The target was glycine cleavage system H protein.

Target sequence: MAEVAKDLLYTKDHEWIKVDGDVYEIGLADYAQDSLGDIVYVELPDVDDEIDAEDSVASVESVKAASEVYTPFACTIVEVNEELDDEPGNINKAPYESWIAKVKFEDFDESKLMNADEYEKFLGEL

Starting nanobody, numbered sequentially along the chain: EVQLLESGGGEVQPGGSLRLSCAASGFKFRRYMLHWYRQAPGKQREWVSTITAPGITRYAESVKGRFTISRDNAKNTLYLQMSSLRAEDTAVYYCARLNSISSRRDVWGQGTLVTVKP

This is the structural model for those sequences.
């Protein structure tokens, strides 16, 4: 049973988005880390990278699988979580505390994301 | 619009070498982890190798030391250099851009046949 944090927004690719003023955090939801298993590598973006909507901001690799982490909107990377270079398993231990990148979105549109209740319903349909 | 096109397959003797290419289009190639898979007749598709965006590589145990994955971001092309080929390497080889959690964004090429003659 996947955990869903409240007060976050979610994508259909199991990314979570946290609003923090004009900066946004992107991470992987509990469903994603559970599906991947033990994460052994995170490929972080570079600060100041400009990334198109629906493109990859990061990659994660576990002992059994690999996945891209997508951004829902065009963005610029303003900070990366460098602890994940040394401790990629933090995503498994605490997915909602383990942000991967902080970004500024060009055209943030909350209506294109799911809130926690909508995401829980989405998960139940999988 | 997003496409992967493999080439370079063919027939080779045991111990021989081949270089496969995968031409990519329709996406920001340099930002993606890319993979090679293969499927022998009557078997399930199996993972062969992965290369990350900055070029970190991983290999299935069955091909370590014999196969080398590489990428040329200027040409949007993924490569698989195969050496010391064996009969069990006979398969259709596929390049792929995958999302393991959700298949909704998976892209596969059409495949290229490698035959290692007995």
């Amino acid at each position: 049973m996947a955990e869903v944090a409240k007060d976050l927004l979610y994508t259909k690719d199991h990314e979570w988005i946290k609003v923090d003023g004009d900066v946004y955090e992107i991470g992987l939801a509990d469903y994603a880390q559970d599906s991947l298993g033990d994460i052994v590598y995170v490929e972080l973006p570079d600060v100041d990278d400009e990334i198109d909507a629906e493109d990859s901001v990061a990659s994660v690799e576990s002992v059994k699988a690999a996945s891209e982490v997508y951004t829902p909107f065009a963005c610029t990377i303003v900070e990366v979580n460098e602890e994940l270079d040394d401790e990629p398993g933090n995503i498994n231990k605490a997915p909602y505390e383990s942000w991967i990148a902080k970004v500024k979105f060009e055209d943030f549109d909350e209506s294109k994301l799911m809130n926690a209740d909508e995401y829980e319903k989405f998960l139940g349909e999988l | 619009e997003v496409q992967l096109l493999e080439s370079g397959g063919g027939e080779v003797q045991p111990g021989g070498s081949l270089r496969l290419s995968c031409a990519a289009s329709g996406f920001k190639f340099r930002r993606y982890m890319l993979h090679w898979y293969r499927q022998a007749p009557g078997k399930q598709r199996e993972w062969v190798s992965t290369i990350t965006a900055p070029g970190i590589t991983r290999y299935a145990e069955s091909v370590k030391g014999r196969f080398t994955i590489s990428r040329d971001n200027a040409k949007n092309t993924l490569y698989l250099q195969m050496s010391s080929l064996r009969a069990e390497d006979t398969a259709v080889y596929y390049c792929a851009r995958l999302n393991s959690i959700s298949s909704r964004r998976d892209v596969w090429g059409q495949g290229t046949l490698v035959t290692v003659k007995p």

All structures and effects described here came from computation, not from experiment.

Step 1 was R105N. Benchmarked against the template (the best design so far, here the starting nanobody), the variant ranked lower for predicted binding. In CDR3, Arg105 had formed salt bridges with the target's Asp13 and Glu54, hydrogen-bonded to the Glu54 backbone and lain against Tyr70. The variant could not be placed reliably, so the loss of charge pairing was only a plausible cause.

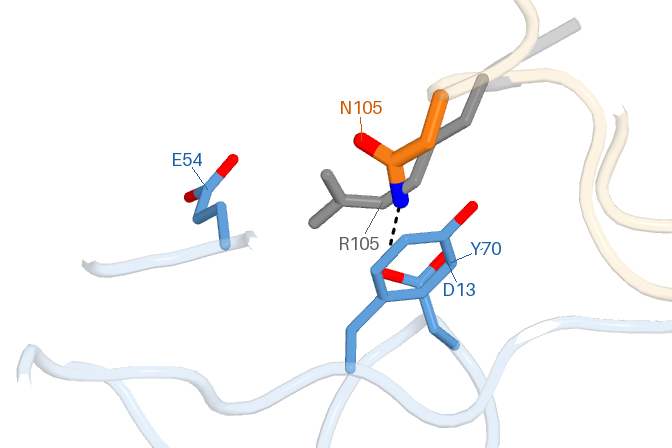
R105N beside target Asp13, Glu54 and Tyr70, with the old side chain gray, the new one orange and target residues blue. Each close-up shows one of several predicted models, with close polar atoms joined by dashes; only those that persist from model to model count as bonds in the text.

Step 2, N99K, gave a complex likely no different in strength from the template's. In CDR3, Asn99 had hydrogen-bonded to target Ser67 and touched Tyr70. Lysine kept the Tyr70 contact, bonded to the backbones of target Asp13 and Glu68, and paired with Glu15. Binder Arg31 meanwhile lost its salt bridge to target Asp49, perhaps offsetting these gains. Asn99 stayed.

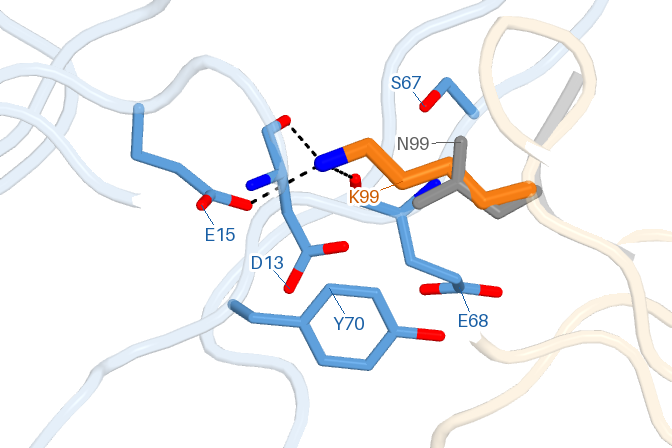
N99K with target Asp13, Glu15, Ser67, Glu68 and Tyr70.

Step 3 was R105Y, after which predicted binding was reduced. Tyrosine offered bulk and a hydroxyl, but no positive charge for the target's Asp13 and Glu54. With no dependable pose for the variant, that explanation remained an inference. Arg105 was kept.

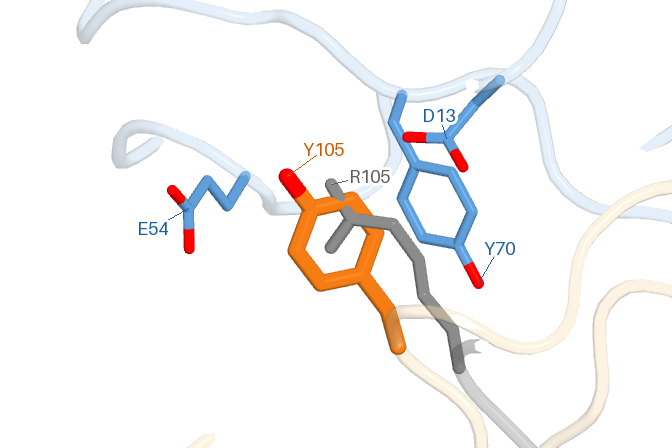
R105Y with target Asp13, Glu54 and Tyr70.

Step 4 was P54Y, which, per the model, probably boosted affinity. In CDR2, proline had simply rested against target Glu43. Tyrosine kept that contact and added hydrogen bonds from its own backbone to Glu43 and to the backbone of target Leu44. Binder Ala53 also gained a backbone bond to Glu43, and binder Ser102 a bond to target Asp13. Proline lacks an amide hydrogen, so replacing it may have let the loop's backbone engage the acid. This variant became the template.

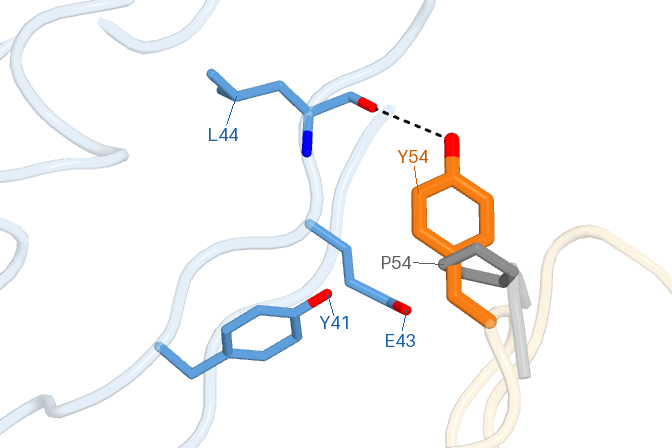
P54Y with target Tyr41, Glu43 and Leu44.

Step 5 predicted that, should I56R be made, recognition of the target would improve greatly. In CDR2, Ile56 had leaned on target Tyr41. Arginine preserved that packing and added a salt bridge to target Glu61, apparently suiting a spot with both a ring and an acid. Binder Met33 gained contacts with target Ser59, Ser67 and Glu68, although binder Tyr32 and Tyr54 gave up some of theirs. The change was carried forward.

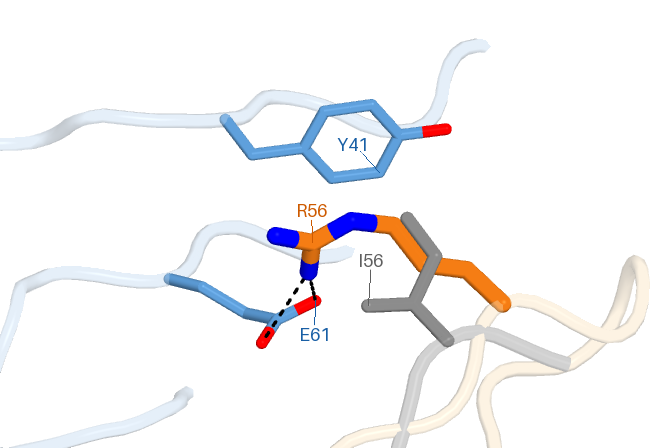
I56R with target Tyr41 and Glu61.

Step 6 was Y54L, and the computed outcome for target engagement was essentially no change. Like tyrosine, leucine touched target Glu43 and bonded to it through the backbone. This suggested that the earlier gain owed more to the backbone than to the aromatic ring. The template retained Tyr54.

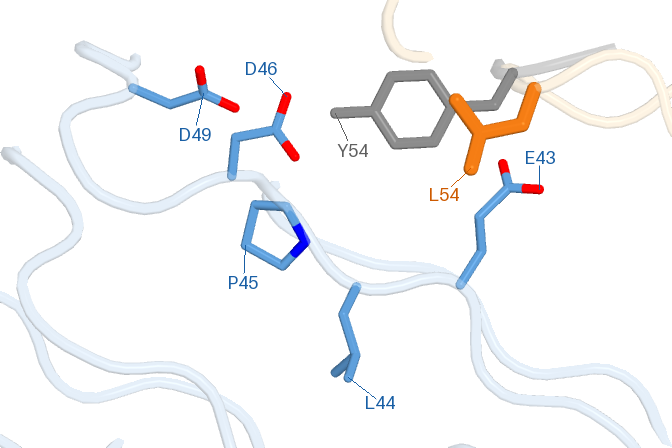
Y54L with target Glu43, Leu44, Pro45, Asp46 and Asp49.

Step 7 was S102H. Set against the template, the variant ranked far lower for predicted binding. In CDR3, Ser102 had hydrogen-bonded to target Asp13. Histidine bonded to that residue's backbone instead and also touched target His14, while binder Asn99 lost its bond to the target's Glu68 backbone. The larger ring may have disturbed a closely fitted polar network.

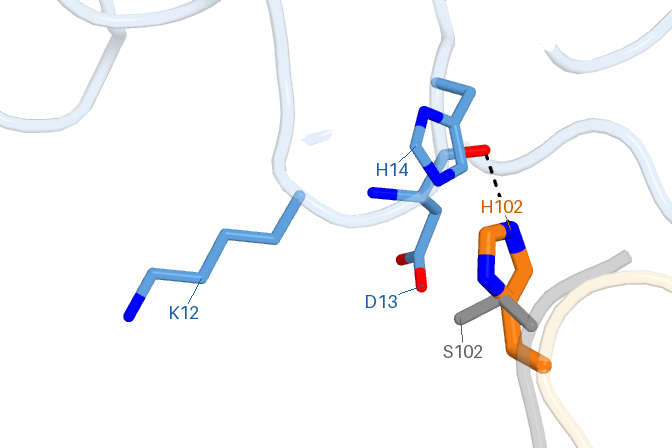
S102H with target Lys12, Asp13 and His14.

Step 8, I101V, gave a complex predicted to be tighter than the template's. At this CDR3 position, both side chains sat in a largely hydrophobic pocket formed by the target's His14, Tyr31, Ala32, Leu36 and Ser67. The unchanged contacts did not explain the gain, though the smaller valine may have fitted more comfortably. Val101 entered the template.

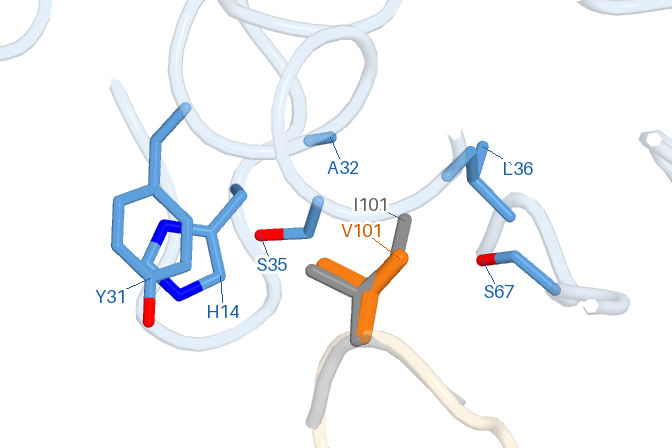
I101V with target His14, Tyr31, Ala32, Ser35, Leu36 and Ser67.

Step 9 was R31F, after which modelled binding fell. In CDR1, Arg31 had paired with target Asp49, bonded to the Ser56 backbone and touched Ile51. Phenylalanine kept only the Ile51 contact, and binder Tyr54 lost a hydrogen bond to target Asp46. Nonpolar contact alone seemed a poor substitute for arginine's polar interactions.

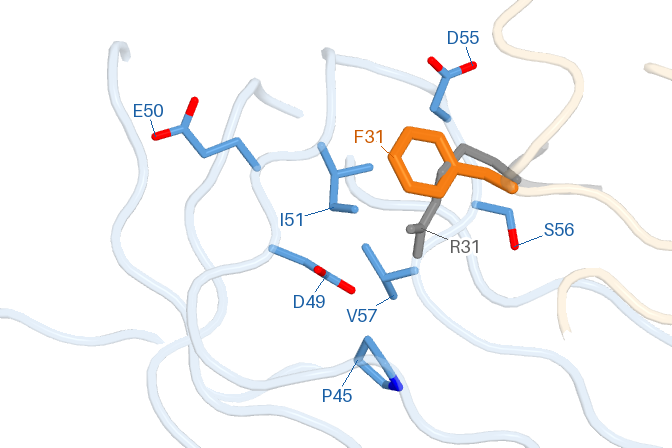
R31F with target residues including Asp49, Ile51 and Ser56.

Step 10 was T52S, which, according to the model, probably did not alter affinity. In CDR2, Thr52 had both touched and hydrogen-bonded to target Glu43. Serine kept the bond without the packing, suggesting that the methyl group contributed little. Binder Tyr54 lost a bond to target Asp49 at no evident cost. Thr52 stayed.

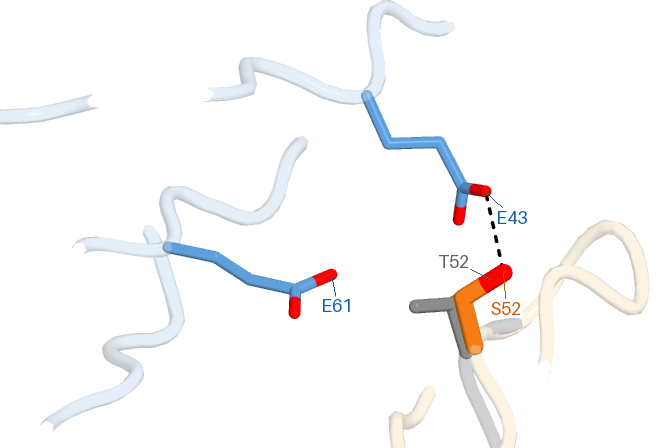
T52S with target Glu43 and Glu61.

Step 11 predicted that, were V101L made, recognition would deteriorate. Leucine still met the target's Ala32, Leu36 and Ser67, but lost valine's contacts with His14 and Tyr31. Isoleucine, equal in size to leucine, had reached both, so branching close to the backbone appeared to suit this pocket. Val101 was retained.

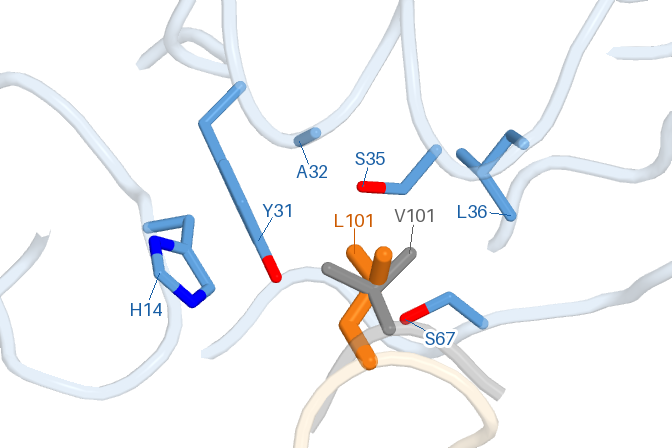
V101L with target His14, Tyr31, Ala32, Ser35, Leu36 and Ser67.

Step 12 was S102Q, and the predicted outcome for engagement was a large loss. Glutamine touched target Asp13 but lacked serine's hydrogen bond to it. Nearby, binder Asn99 lost its bond to target Tyr70, and binder Val101 its contact with target Ser67. As with histidine, a larger side chain seemed to unsettle the surrounding loop.

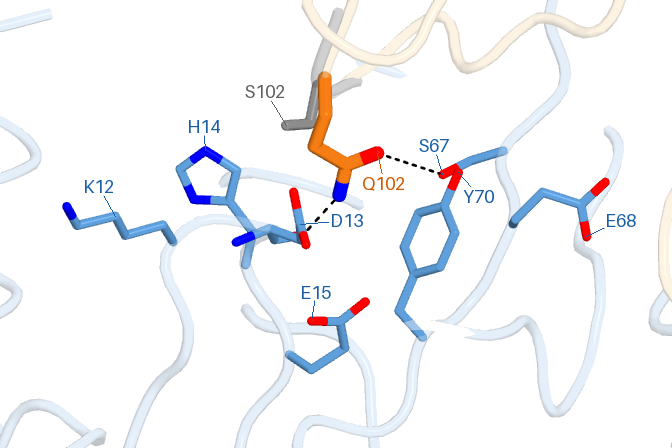
S102Q with target residues including Asp13, Ser67 and Tyr70.

Step 13 was Y54R. Benchmarked against the template, the variant ranked about equally for predicted binding. Tyr54 had by now formed hydrogen bonds with target Asp46 and Asp49. Arginine replaced these with a salt bridge to Asp46 and a bond to the target's Leu44 backbone. Tyrosine, leucine and arginine all shared the packing and backbone bond at target Glu43, which probably explained the tolerance. Tyr54 remained.

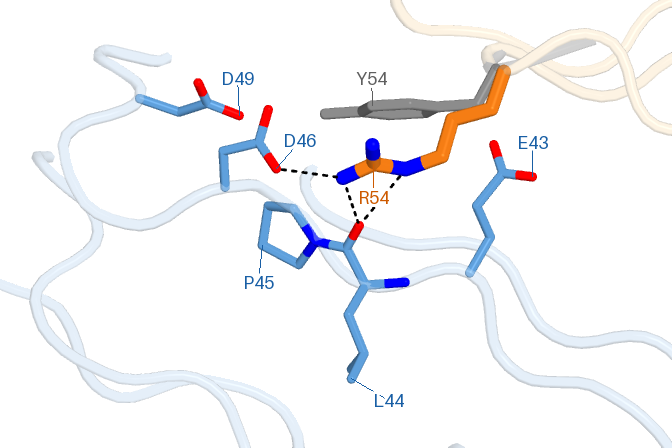
Y54R with target Glu43, Leu44, Pro45, Asp46 and Asp49.

Step 14, R105L, gave a complex expected to be far looser than the template's. Leucine made no lasting contact with the target, forfeiting the salt bridges to its Asp13 and Glu54 and the packing against Tyr70. Binder Tyr32 and Asn99 picked up contacts with that ring, but these did not compensate. Every uncharged replacement had fared worse, pointing to a need for arginine's charge and reach.

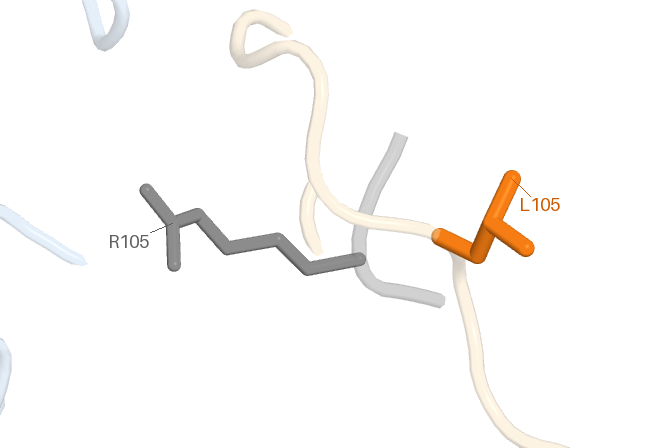
R105L, with the old binder laid onto the new pose and no target residue near enough to draw.

Step 15 was S100M, after which computed binding was about unchanged. In CDR3, Ser100 had held target Ala66 through a backbone-to-backbone hydrogen bond and a further bond to its main chain. Methionine kept the first and traded the second for packing against target Ala65 and Ala66. The backbone pairing seemed to be what counted, and Ser100 stayed.

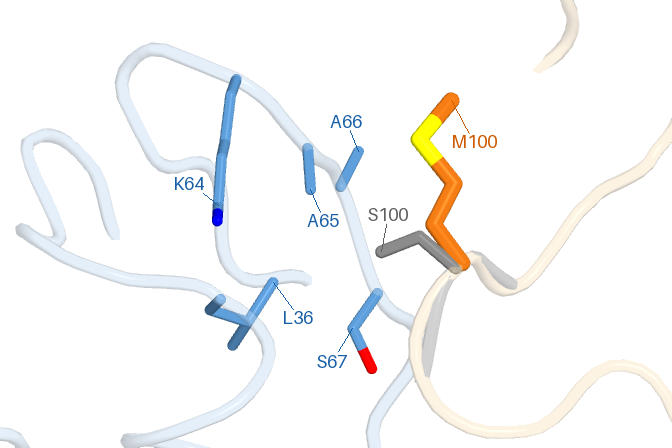
S100M with target Leu36, Lys64, Ala65, Ala66 and Ser67.

Step 16 was Y32M, which, per the model, probably lowered affinity sharply. In CDR1, Tyr32 had hydrogen-bonded to target Asp55 and nestled against Asp55, Ser56 and Glu68. Methionine only grazed Asp55 and Glu68, and the binder's neighbouring Lys28 and Arg31 also lost contacts. A flexible chain with no hydroxyl apparently could not stand in for the rigid, hydrogen-bonding ring.

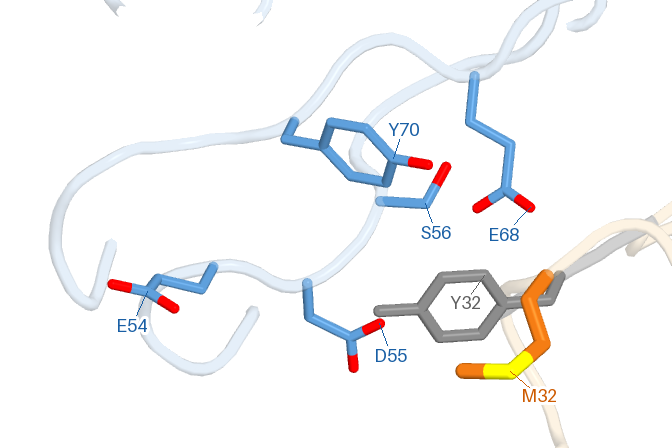
Y32M with target Glu54, Asp55, Ser56, Glu68 and Tyr70.

Step 17 predicted that, should N99A be made, recognition would deteriorate greatly. Asn99 had hydrogen-bonded to the target's Ser67, Tyr70 and Glu68 backbone. Alanine only touched Tyr70 and bonded to it through its own backbone, while binder Val101 and Ser102 lost some packing. Since lysine had been tolerated on an earlier template, the position seemed to need a hydrogen-bonding side chain, though not necessarily asparagine.

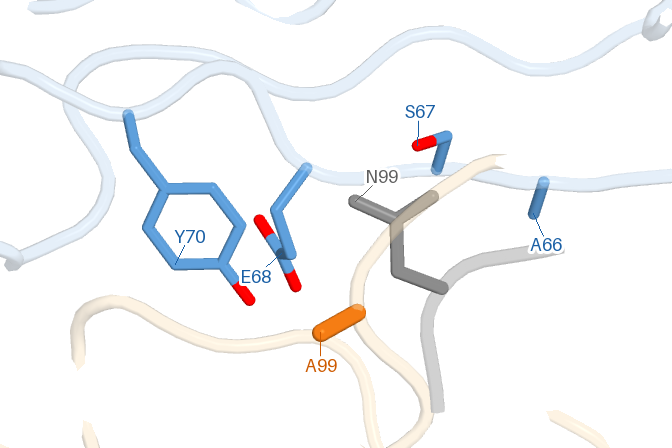
N99A with target Ala66, Ser67, Glu68 and Tyr70.

Step 18 was R56I, and the modelled outcome for engagement was a large loss. Isoleucine still lay against target Tyr41, but the salt bridge to Glu61 vanished, as did binder Met33's contacts with target Ser59 and Ser67. This mirrored step 5 and supported a role for the charge pair. Arg56 was kept.

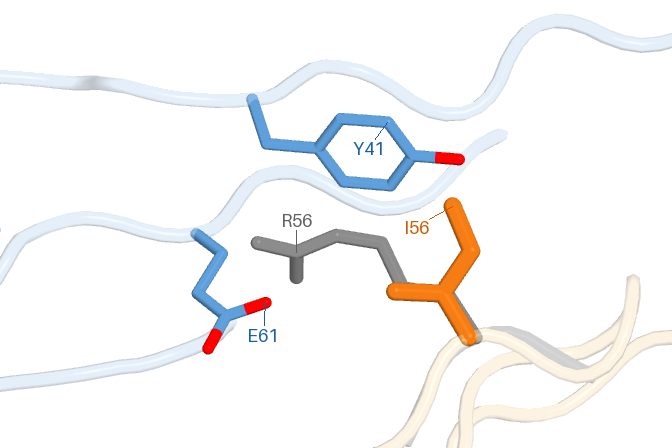
R56I with target Tyr41 and Glu61.

The best design overall was P54Y+I56R+I101V. It ranked far above the starting nanobody for predicted binding, and its interface was modelled with confidence.

Final sequence: EVQLLESGGGEVQPGGSLRLSCAASGFKFRRYMLHWYRQAPGKQREWVSTITAYGRTRYAESVKGRFTISRDNAKNTLYLQMSSLRAEDTAVYYCARLNSVSSRRDVWGQGTLVTVKP

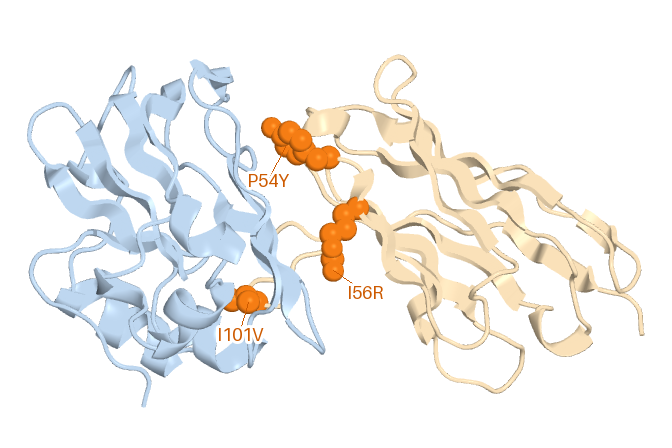
The final complex, with the target pale blue, the binder pale orange and the side chains of P54Y+I56R+I101V as orange spheres.

The predictions favored a binder that met this acidic surface with well-placed arginines: Arg105 for target Asp13 and Glu54, Arg56 for target Glu61, and Arg31 for target Asp49. They also favored tyrosine at binder position 32, a hydrogen-bonding side chain at 99, compact, branched valine at 101 and small, polar serine at 102. Binder positions 54 and 100 accepted varied side chains that preserved their backbone bonds, and 52 accepted either serine or threonine. Added positive charge at 54 or 99 brought no predicted gain. The features to avoid in the binder were uncharged residues at 31, 56 and 105, proline at 54, methionine at 32, alanine at 99, leucine at 101 and extra bulk at 102.